Client: The target is an N-acetyltransferase from Idiomarina: MSSDTPSRDRVYQVSSNRESASHKLRYVEGSAPDTDECRLCVGSLPQANKSDPLVTVQIAASEDIARLAFFEKQLYDKDAYSSLFFYQALRQWPSGFLTIKSDGKVAGYSLVVPLDGRRATLMSLLVGKSFQGQGLGRVLLEQAINAGQAEEWQELELSVSPDNAPAIKLYKRAGFQSVNTVKDYLGPGEDRLIMRRTL

The starting minibinder is: GSRDRLAGWDLSPADREELEALRERARALFARYPYNPRVQFIYAFLFSPGSPIDPRDFLDFAEEQLEELEERLS

Co-folded model of the target and the binder:
């Protein structure tokens, strides 16, 4: 059903212990802007201790799609990508569709699609609220970049709210540069900053 | 690699006309909203598809996505 609801951008995750919270989220976890504080990336103890969660990134599995669609619906409501959307993306360009898991639990995903054989776009980079603050957004982004390089794409593009300073900082540290600002791109008052990096 | 080939599909003349019509709509949206992620997705889907899938499912999905975008962005 066609609907022009006011929420066109992001939905926050409201509950830290629930996977079914609704809020605006399309950008990396905003409250962890530094790189030296990635608790999952720079764990203080060897993995043999098992005090740190095991973090894995892999091409999305078909059985994870329902969980991702559930995350999307809870976070983005009317703006959410459907299971069918994810299924089509996985079938068309699996190398661009990555999930990140923490101790076997789906914690987030990234979706990169090719535009024209040279350029690809990062459509989504999402980490569930209960998994934020652990550097998983940075890990996902690094792996999405690696996947794009392996696919021989030449450039990765994204859009982000100009007001999302933590996400912009993350992207800049990953080598993205601002190239344009587009007003009202996702709807009235929904400006987008366009960022690109060479792959 | 080149990913624009639907050459292995057995498209009826009607399906081929439908594909071309969908491509024109996607091209119009892309020209106007080249940075909108959903517009970028449907453009890539119609012009640079990865693996062959059932043509009916492919075309129906593309129609659904375009209808939603056209209403959302109008």
């Amino acid at each position: 059903m066609s609907s022009d609801t006011p929420s066109r951008d992001r939905v926050y995750q409201v509950s830290s212990n629930r996977e079914s919270a609704s809020h605006k989220l399309r950008y990396v976890e905003g409250s962890a802007p530094d790189t030296d504080e990635c608790r999952l990336c720079v764990g203080s103890l060897p993995q043999a201790n098992k005090s740190d969660p095991l973090v894995t990134v892999q091409i999305a599995a078909s059985e994870d799609i329902a969980r991702l669609a559930f995350f999307e619906k809870q976070l983005y409501d009317k703006d959410a990508y459907s299971s069918l959307f994810f299924y089509q993306a996985l079938r068309q360009w699996p190398s661009g569709f990555l999930t990140i898991k923490s101790d076997g639990k789906v914690a987030g995903y990234s979706l990169v699609v090719p535009l024209d054989g040279r350029r690809a776009t990062l459509m989504s980079l999402l980490v569930g609220k209960s998994f934020q603050g652990q550097g998983l957004g940075r890990v996902l982004l690094e792996q999405a970049i690696n996947a794009g390089q392996a696919e021989e794409w030449q450039e990765l593009e994204l859009s982000v709210s100009p007001d999302n300073a933590p996400a912009i900082k993350l992207y800049k540290r990953a080598g993205f540069q601002s190239v344009n600002t587009v007003k009202d791109y996702l709807g009235p008052g929904e400006d987008r900053l366009i960022m690109r990096r060479t792959l | 690699g080149s990913r624009d080939r639907l050459a292995g599909w057995d498209l009826s003349p009607a399906d081929r006309e439908e594909l071309e019509a969908l491509r024109e709509r996607a091209r119009a949206l892309f020209a106007r909203y080249p940075y909108n992620p959903r517009v970028q997705f449907i453009y890539a889907f119609l012009f640079s598809p990865g693996s062959p899938i059932d043509p009916r499912d492919f075309l129906d999905f593309a129609e659904e996505q375009l209808e939603e975008l056209e209403e959302r962005l109008s």

Consultant: Every structure and binding outcome here is computed, not measured.

Client: Would mutating the binder's tyrosine 33 to methionine, phenylalanine 61 to methionine and glutamine 65 to valine strengthen binding?

Consultant: No, predicted binding weakens sharply, and no reliable pose emerges. The original rings lie against the target, Tyr33 on Tyr185 and Phe61 on Leu84, Phe85 and Gln88. Flexible methionines may replace them poorly, but the three effects are inseparable.

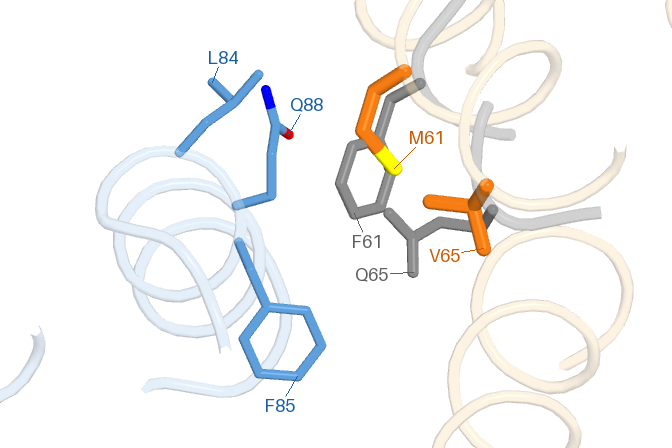
Phenylalanine 61 to methionine and glutamine 65 to valine near Leu84, Phe85 and Gln88, with old side chains gray, new ones orange and target residues blue. The close-ups each come from a single predicted structure, whose polar contacts are dashed; some don't hold up in repeat predictions, and the text doesn't count them.

Client: Assess whether asparagine 36 to phenylalanine, phenylalanine 45 to leucine and isoleucine 53 to proline damage binding.

Consultant: They don't; predicted binding is stable. Leu45, on helix 3, still meets target Gln88, Gln92 and Trp93, suggesting a nonaromatic hydrophobe can serve. Pro53 keeps target Arg91, while Phe36 trades target Tyr185 for Leu186.

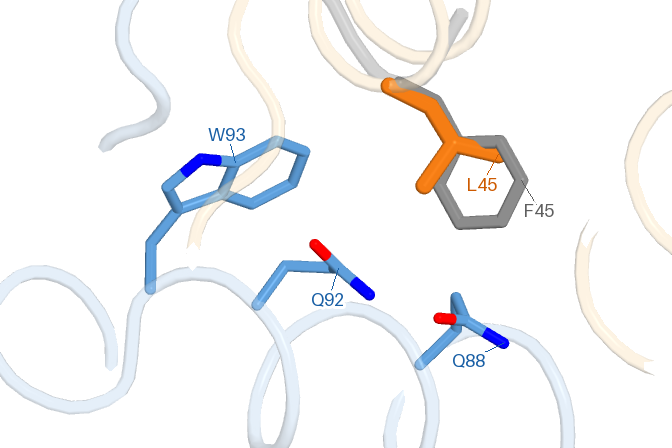
Phenylalanine 45 to leucine beside target Gln88, Gln92 and Trp93.

Client: Do tyrosine 33 to tryptophan and phenylalanine 45 to aspartate reduce the binder's hold?

Consultant: Yes, the modelled hold is greatly reduced. Trp33 preserves its contacts. Asp45 hydrogen-bonds to target Gln88 and Gln92, but binder Ser48 loses its backbone bond to target Trp93. Burying a charge beside that tryptophan is probably costly.

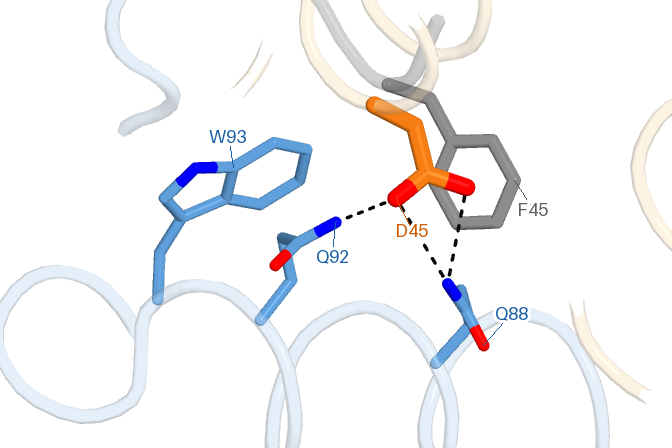
Phenylalanine 45 to aspartate beside target Gln88, Gln92 and Trp93.

Client: Which way do tyrosine 43 to isoleucine and aspartate 57 to glycine push binding?

Consultant: Downward, the predictions say. Both original residues only graze the target, though binder Arg38 loses a bond to target Ala80's backbone. Glycine might loosen helix 4; the contacts settle little.

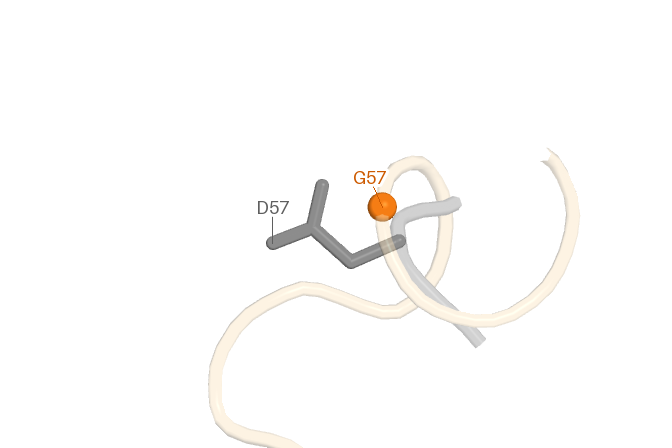
Aspartate 57 to glycine, with no target residue near enough to draw.

Client: Should asparagine 36 to lysine, phenylalanine 41 to tryptophan and arginine 72 to leucine enter affinity maturation?

Consultant: No; they are predicted to undermine binding badly, leaving no trustworthy pose. Phe41 nestles among target Phe85, Ala89, Trp93, Val113 and Met123, where tryptophan may be too large. Leucine also cannot keep Arg72's salt bridge to target Asp79.

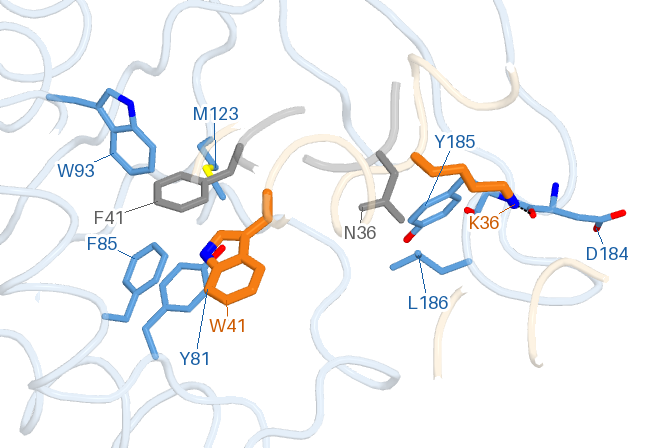
Phenylalanine 41 to tryptophan and asparagine 36 to lysine near target Phe85, Trp93, Met123 and Tyr185.

Client: How do serine 48 to tyrosine, glycine 50 to arginine and serine 51 to asparagine stack up against the baseline?

Consultant: Ahead in predicted binding, so this becomes the baseline. The loop keeps its backbone bonds to target Gln92 and Trp93, and its side chains now join in. Tyr48 covers target Pro114, Leu115 and Asp116; Arg50 lies against Trp93 and forms a salt bridge with Glu151; Asn51 bonds to Arg91's backbone. No mutation earns the credit alone.

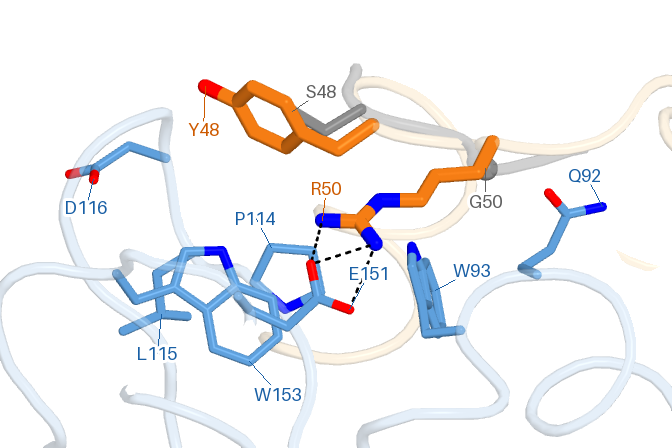
Serine 48 to tyrosine and glycine 50 to arginine near target Trp93, Pro114, Leu115, Asp116 and Glu151.

Client: Would tyrosine 33 to arginine and arginine 50 to lysine strengthen binding?

Consultant: No, predicted binding stays about the same. Arg33 still rests on target Tyr185, and its backbone bond needs no particular side chain. Lys50 preserves the salt bridge to target Glu151.

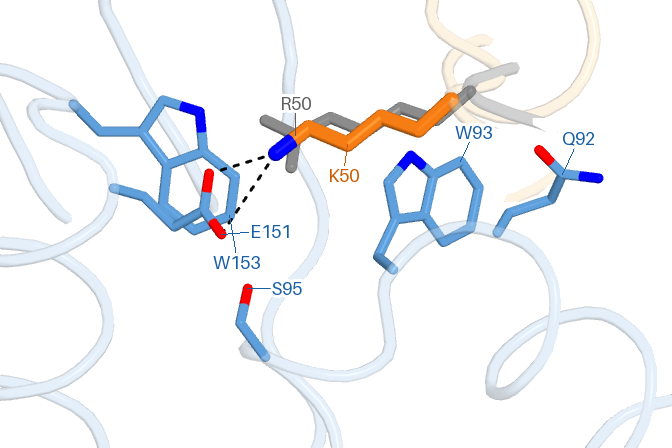
Arginine 50 to lysine near target Trp93 and Glu151.

Client: Assess whether phenylalanine 45 to asparagine and arginine 50 to leucine damage binding.

Consultant: They do; predicted binding suffers heavily. Asn45 bonds to target Gln88 but leaves Gln92, and Leu50 forfeits the salt bridge. Even uncharged, a small polar residue at 45 seems a poor substitute for hydrophobic bulk.

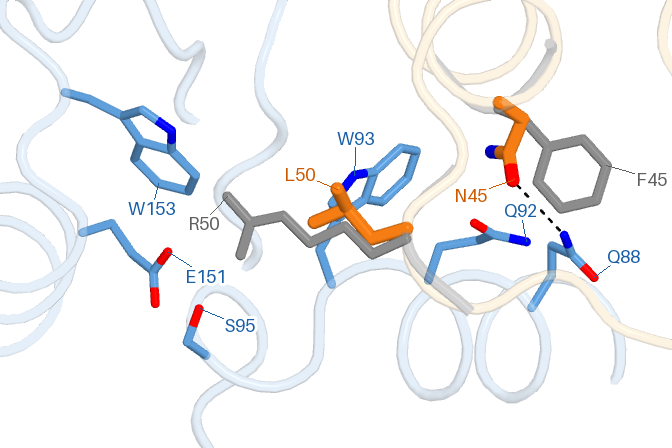
Phenylalanine 45 to asparagine and arginine 50 to leucine near target Gln88, Trp93 and Glu151.

Client: Do phenylalanine 45 to tryptophan and asparagine 51 to lysine reduce the hold?

Consultant: Yes, the computed hold is reduced. Lys51 drops the bond to target Arg91's backbone. Trp45 keeps the same neighbors, so any crowding by its larger ring is conjecture.

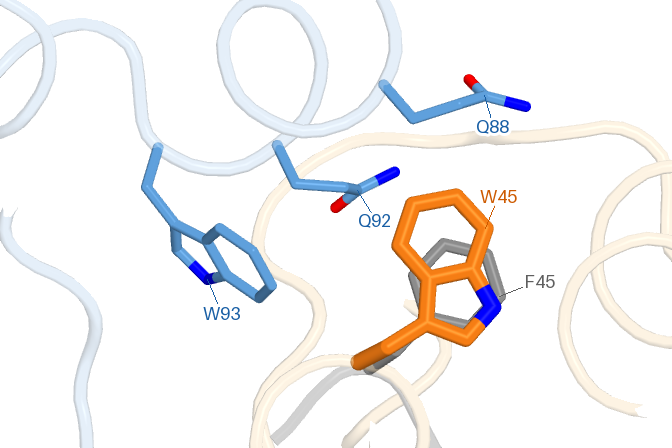
Phenylalanine 45 to tryptophan beside target Gln88, Gln92 and Trp93.

Client: Which way do alanine 44 to phenylalanine and asparagine 51 to lysine push binding?

Consultant: Steeply downward in the model. Ala44 fits against target Trp93, Val113 and Pro114, and a ring there seems to pry the partners apart. The pose shifts, Lys51 disengages, and binder Tyr33 leaves target Tyr185.

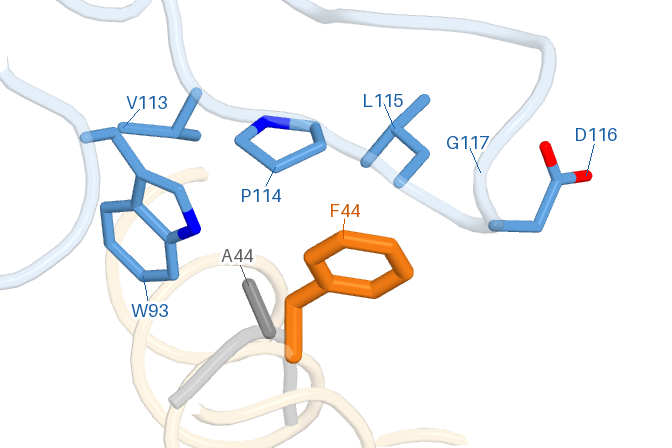
Alanine 44 to phenylalanine near target Trp93, Val113 and Pro114.

Client: Should phenylalanine 41 to glutamate and phenylalanine 45 to methionine enter affinity maturation?

Consultant: No; predicted binding falls drastically, without a dependable pose. Both rings beside target Trp93 disappear, and a carboxylate probably fares badly in Phe41's greasy pocket.

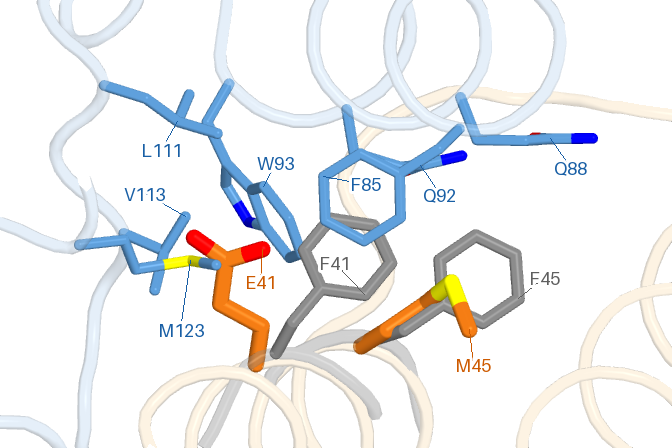
Phenylalanine 41 to glutamate and phenylalanine 45 to methionine, laid onto the baseline pose near target Phe85, Trp93 and Met123.

Client: How do phenylalanine 30 to tyrosine, asparagine 51 to aspartate and arginine 72 to glutamate compare with the baseline?

Consultant: Behind it in predicted binding. Tyr30 stays peripheral, and Asp51 loses the bond to target Arg91. Glu72 gives up target Lys78 and Asp79, plausibly through charge repulsion from the latter. Binder Arg38 also releases the backbone of target Asp79 and Ala80.

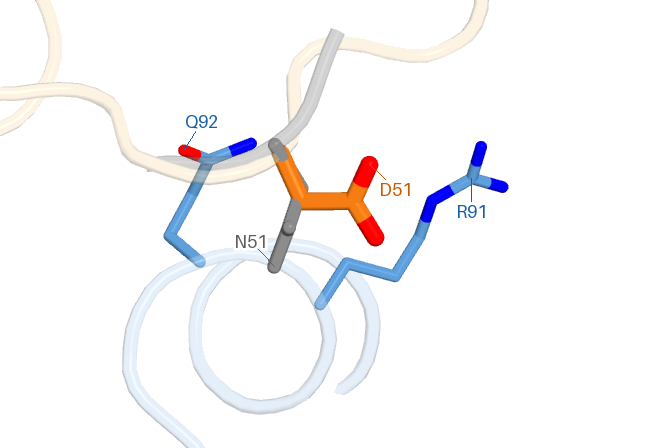
Asparagine 51 to aspartate near target Arg91 and Gln92.

Client: Would phenylalanine 30 to leucine, proline 34 to aspartate and arginine 50 to asparagine strengthen binding?

Consultant: No, it is predicted to weaken instead. Asn50 bonds to target Gln92 but misses Trp93 and Glu151. Positions 30 and 34 scarcely reach the target, though they may help shape the binder, so the cause is uncertain.

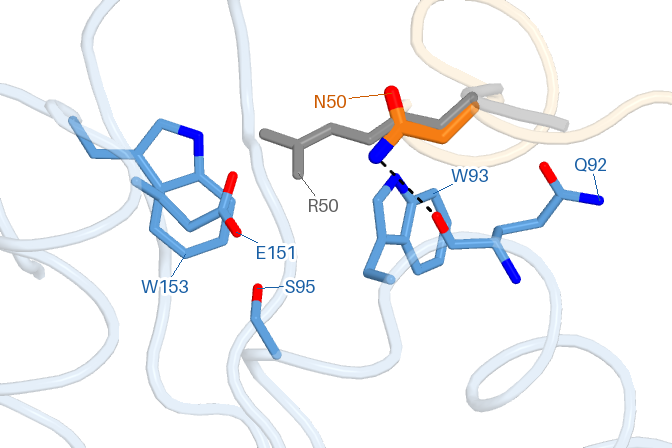
Arginine 50 to asparagine near target Gln92, Trp93 and Glu151.

Client: Assess whether tyrosine 35 to tryptophan, phenylalanine 45 to glutamate and arginine 50 to lysine damage binding.

Consultant: They do; predicted binding suffers severely. Trp35 loses target Glu157 but keeps Val182, Tyr185 and Ile194, while Glu45 retains only target Trp93. Lys50 was tolerated earlier, so another acid at 45 is a likely culprit.

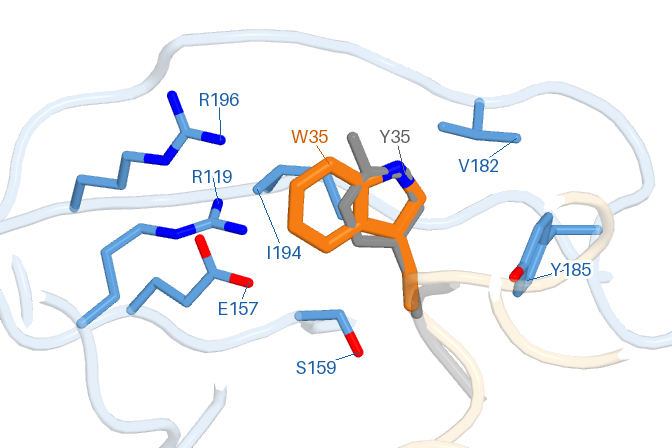
Tyrosine 35 to tryptophan among target Glu157, Val182, Tyr185 and Ile194.

Client: Do phenylalanine 45 to tyrosine and arginine 50 to glycine reduce the hold?

Consultant: No, the modelled hold is essentially unaffected. Tyr45 keeps the ring's packing and adds a hydrogen bond to target Gln88. Gly50 keeps only its backbone bond to target Gln92, so either the salt bridge is dispensable or tyrosine compensates.

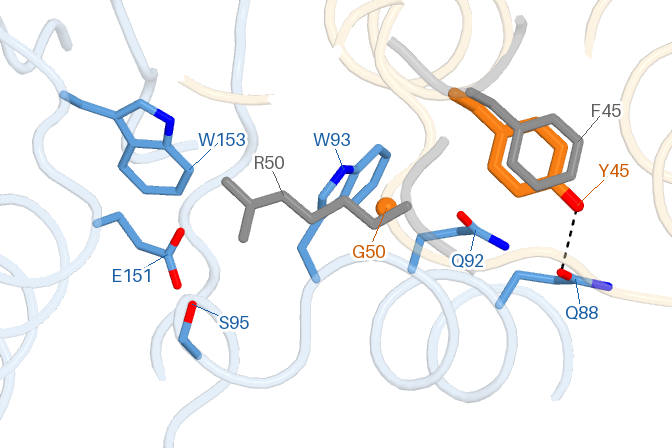
Phenylalanine 45 to tyrosine and arginine 50 to glycine near target Gln88, Gln92, Trp93 and Glu151.

Client: Which way do phenylalanine 45 to tyrosine and tyrosine 48 to arginine push binding?

Consultant: Nowhere; predicted binding stays put. Tyr45 again bonds to target Gln88, while Arg48 still touches target Asp116 but abandons Pro114 and Leu115. A gain and a loss may cancel.

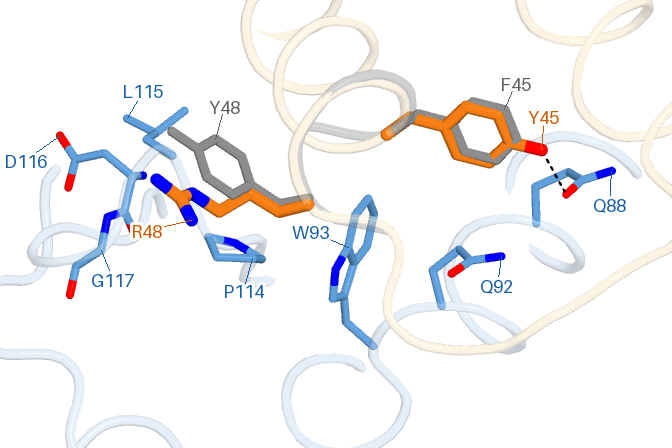
Tyrosine 48 to arginine and phenylalanine 45 to tyrosine near target Gln88, Pro114, Leu115 and Asp116.

Client: Should glutamate 24 to alanine, asparagine 51 to lysine and proline 52 to alanine enter affinity maturation?

Consultant: They are optional; predicted binding seems unaffected. Positions 24 and 52 make no lasting contact, and Lys51 keeps its backbone bond to target Gln92 while losing Arg91. That suggests Trp45 and Phe44 drove the losses in the earlier steps with Lys51.

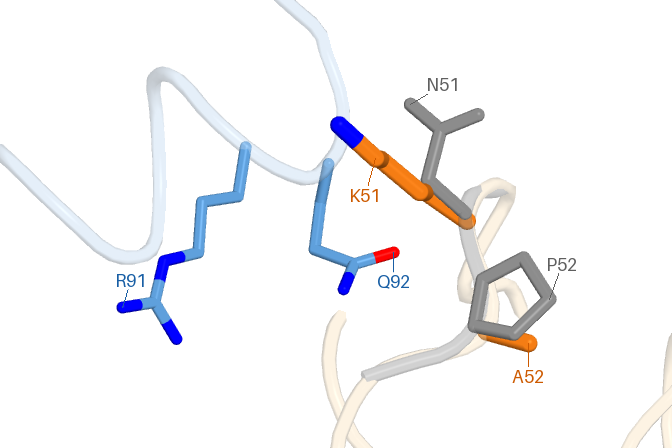
Asparagine 51 to lysine and proline 52 to alanine near target Arg91 and Gln92.

Client: How do phenylalanine 45 to tyrosine and aspartate 57 to glutamate stack up against the baseline?

Consultant: Ahead in predicted binding, and both are kept. Asp57 has no persistent contact, whereas the longer glutamate reaches from helix 4 to bond with target Gln88 and form a salt bridge with Arg91. Tyr45 also bonds to Gln88. Neither mutation is tried alone, so they share the credit.

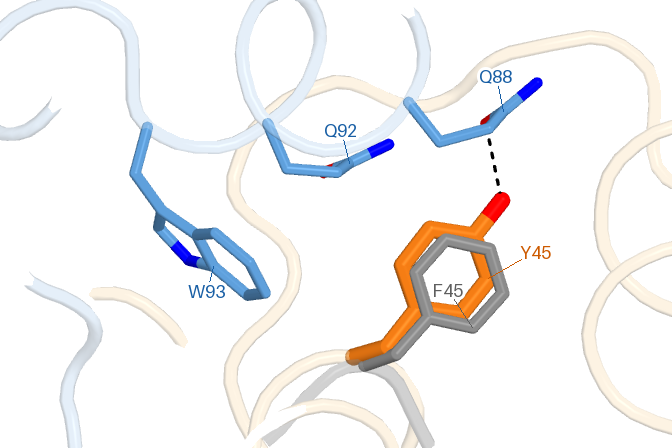
Phenylalanine 45 to tyrosine beside target Gln88, Gln92 and Trp93.

Client: Which design is best overall?

Consultant: That one, carrying Tyr45, Tyr48, Arg50, Asn51 and Glu57. Its modelled interface is confident, and it is predicted to bind far better than the start: GSRDRLAGWDLSPADREELEALRERARALFARYPYNPRVQFIYAYLFYPRNPIDPREFLDFAEEQLEELEERLS

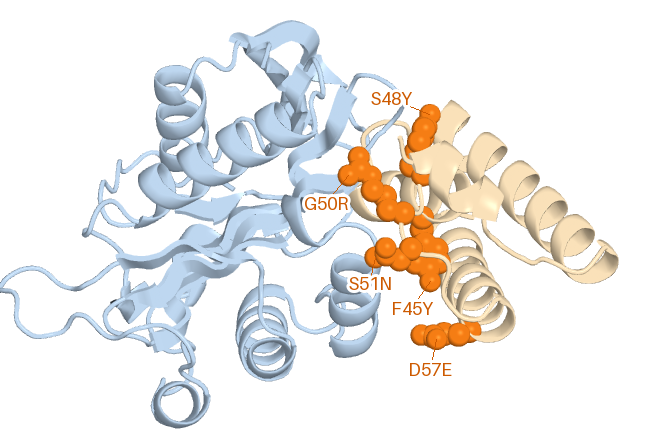
The final complex, with the target pale blue, the binder pale orange and changed side chains as orange spheres.

Client: What does this target want from a binder?

Consultant: The predictions favor a snug hydrophobic center around target Trp93: phenylalanine at binder position 41, a small residue at 44, and tyrosine, phenylalanine or leucine at 45. Around it, the favored design has Tyr35 against target Tyr185, Phe61 against Leu84 and Phe85, and Tyr48 over Pro114 and Leu115.

At the rim, they favor keeping the loop's backbone bonds to target Gln92 and Trp93, along with Arg38's bonds to the target backbone. Complementary charges appear to help: Glu57 for target Arg91, Arg72 for Asp79 and, less essentially, arginine or lysine at 50 for Glu151. Binder positions 33, 36 and 51 tolerate some variety.

Although these lessons come from combined mutations, the predictions argue against acids at 41, 45 or 72, asparagine at 45, tryptophan at 41 or 45, and bulk at 44. New hydrogen bonds seem most useful when the packing beneath them survives.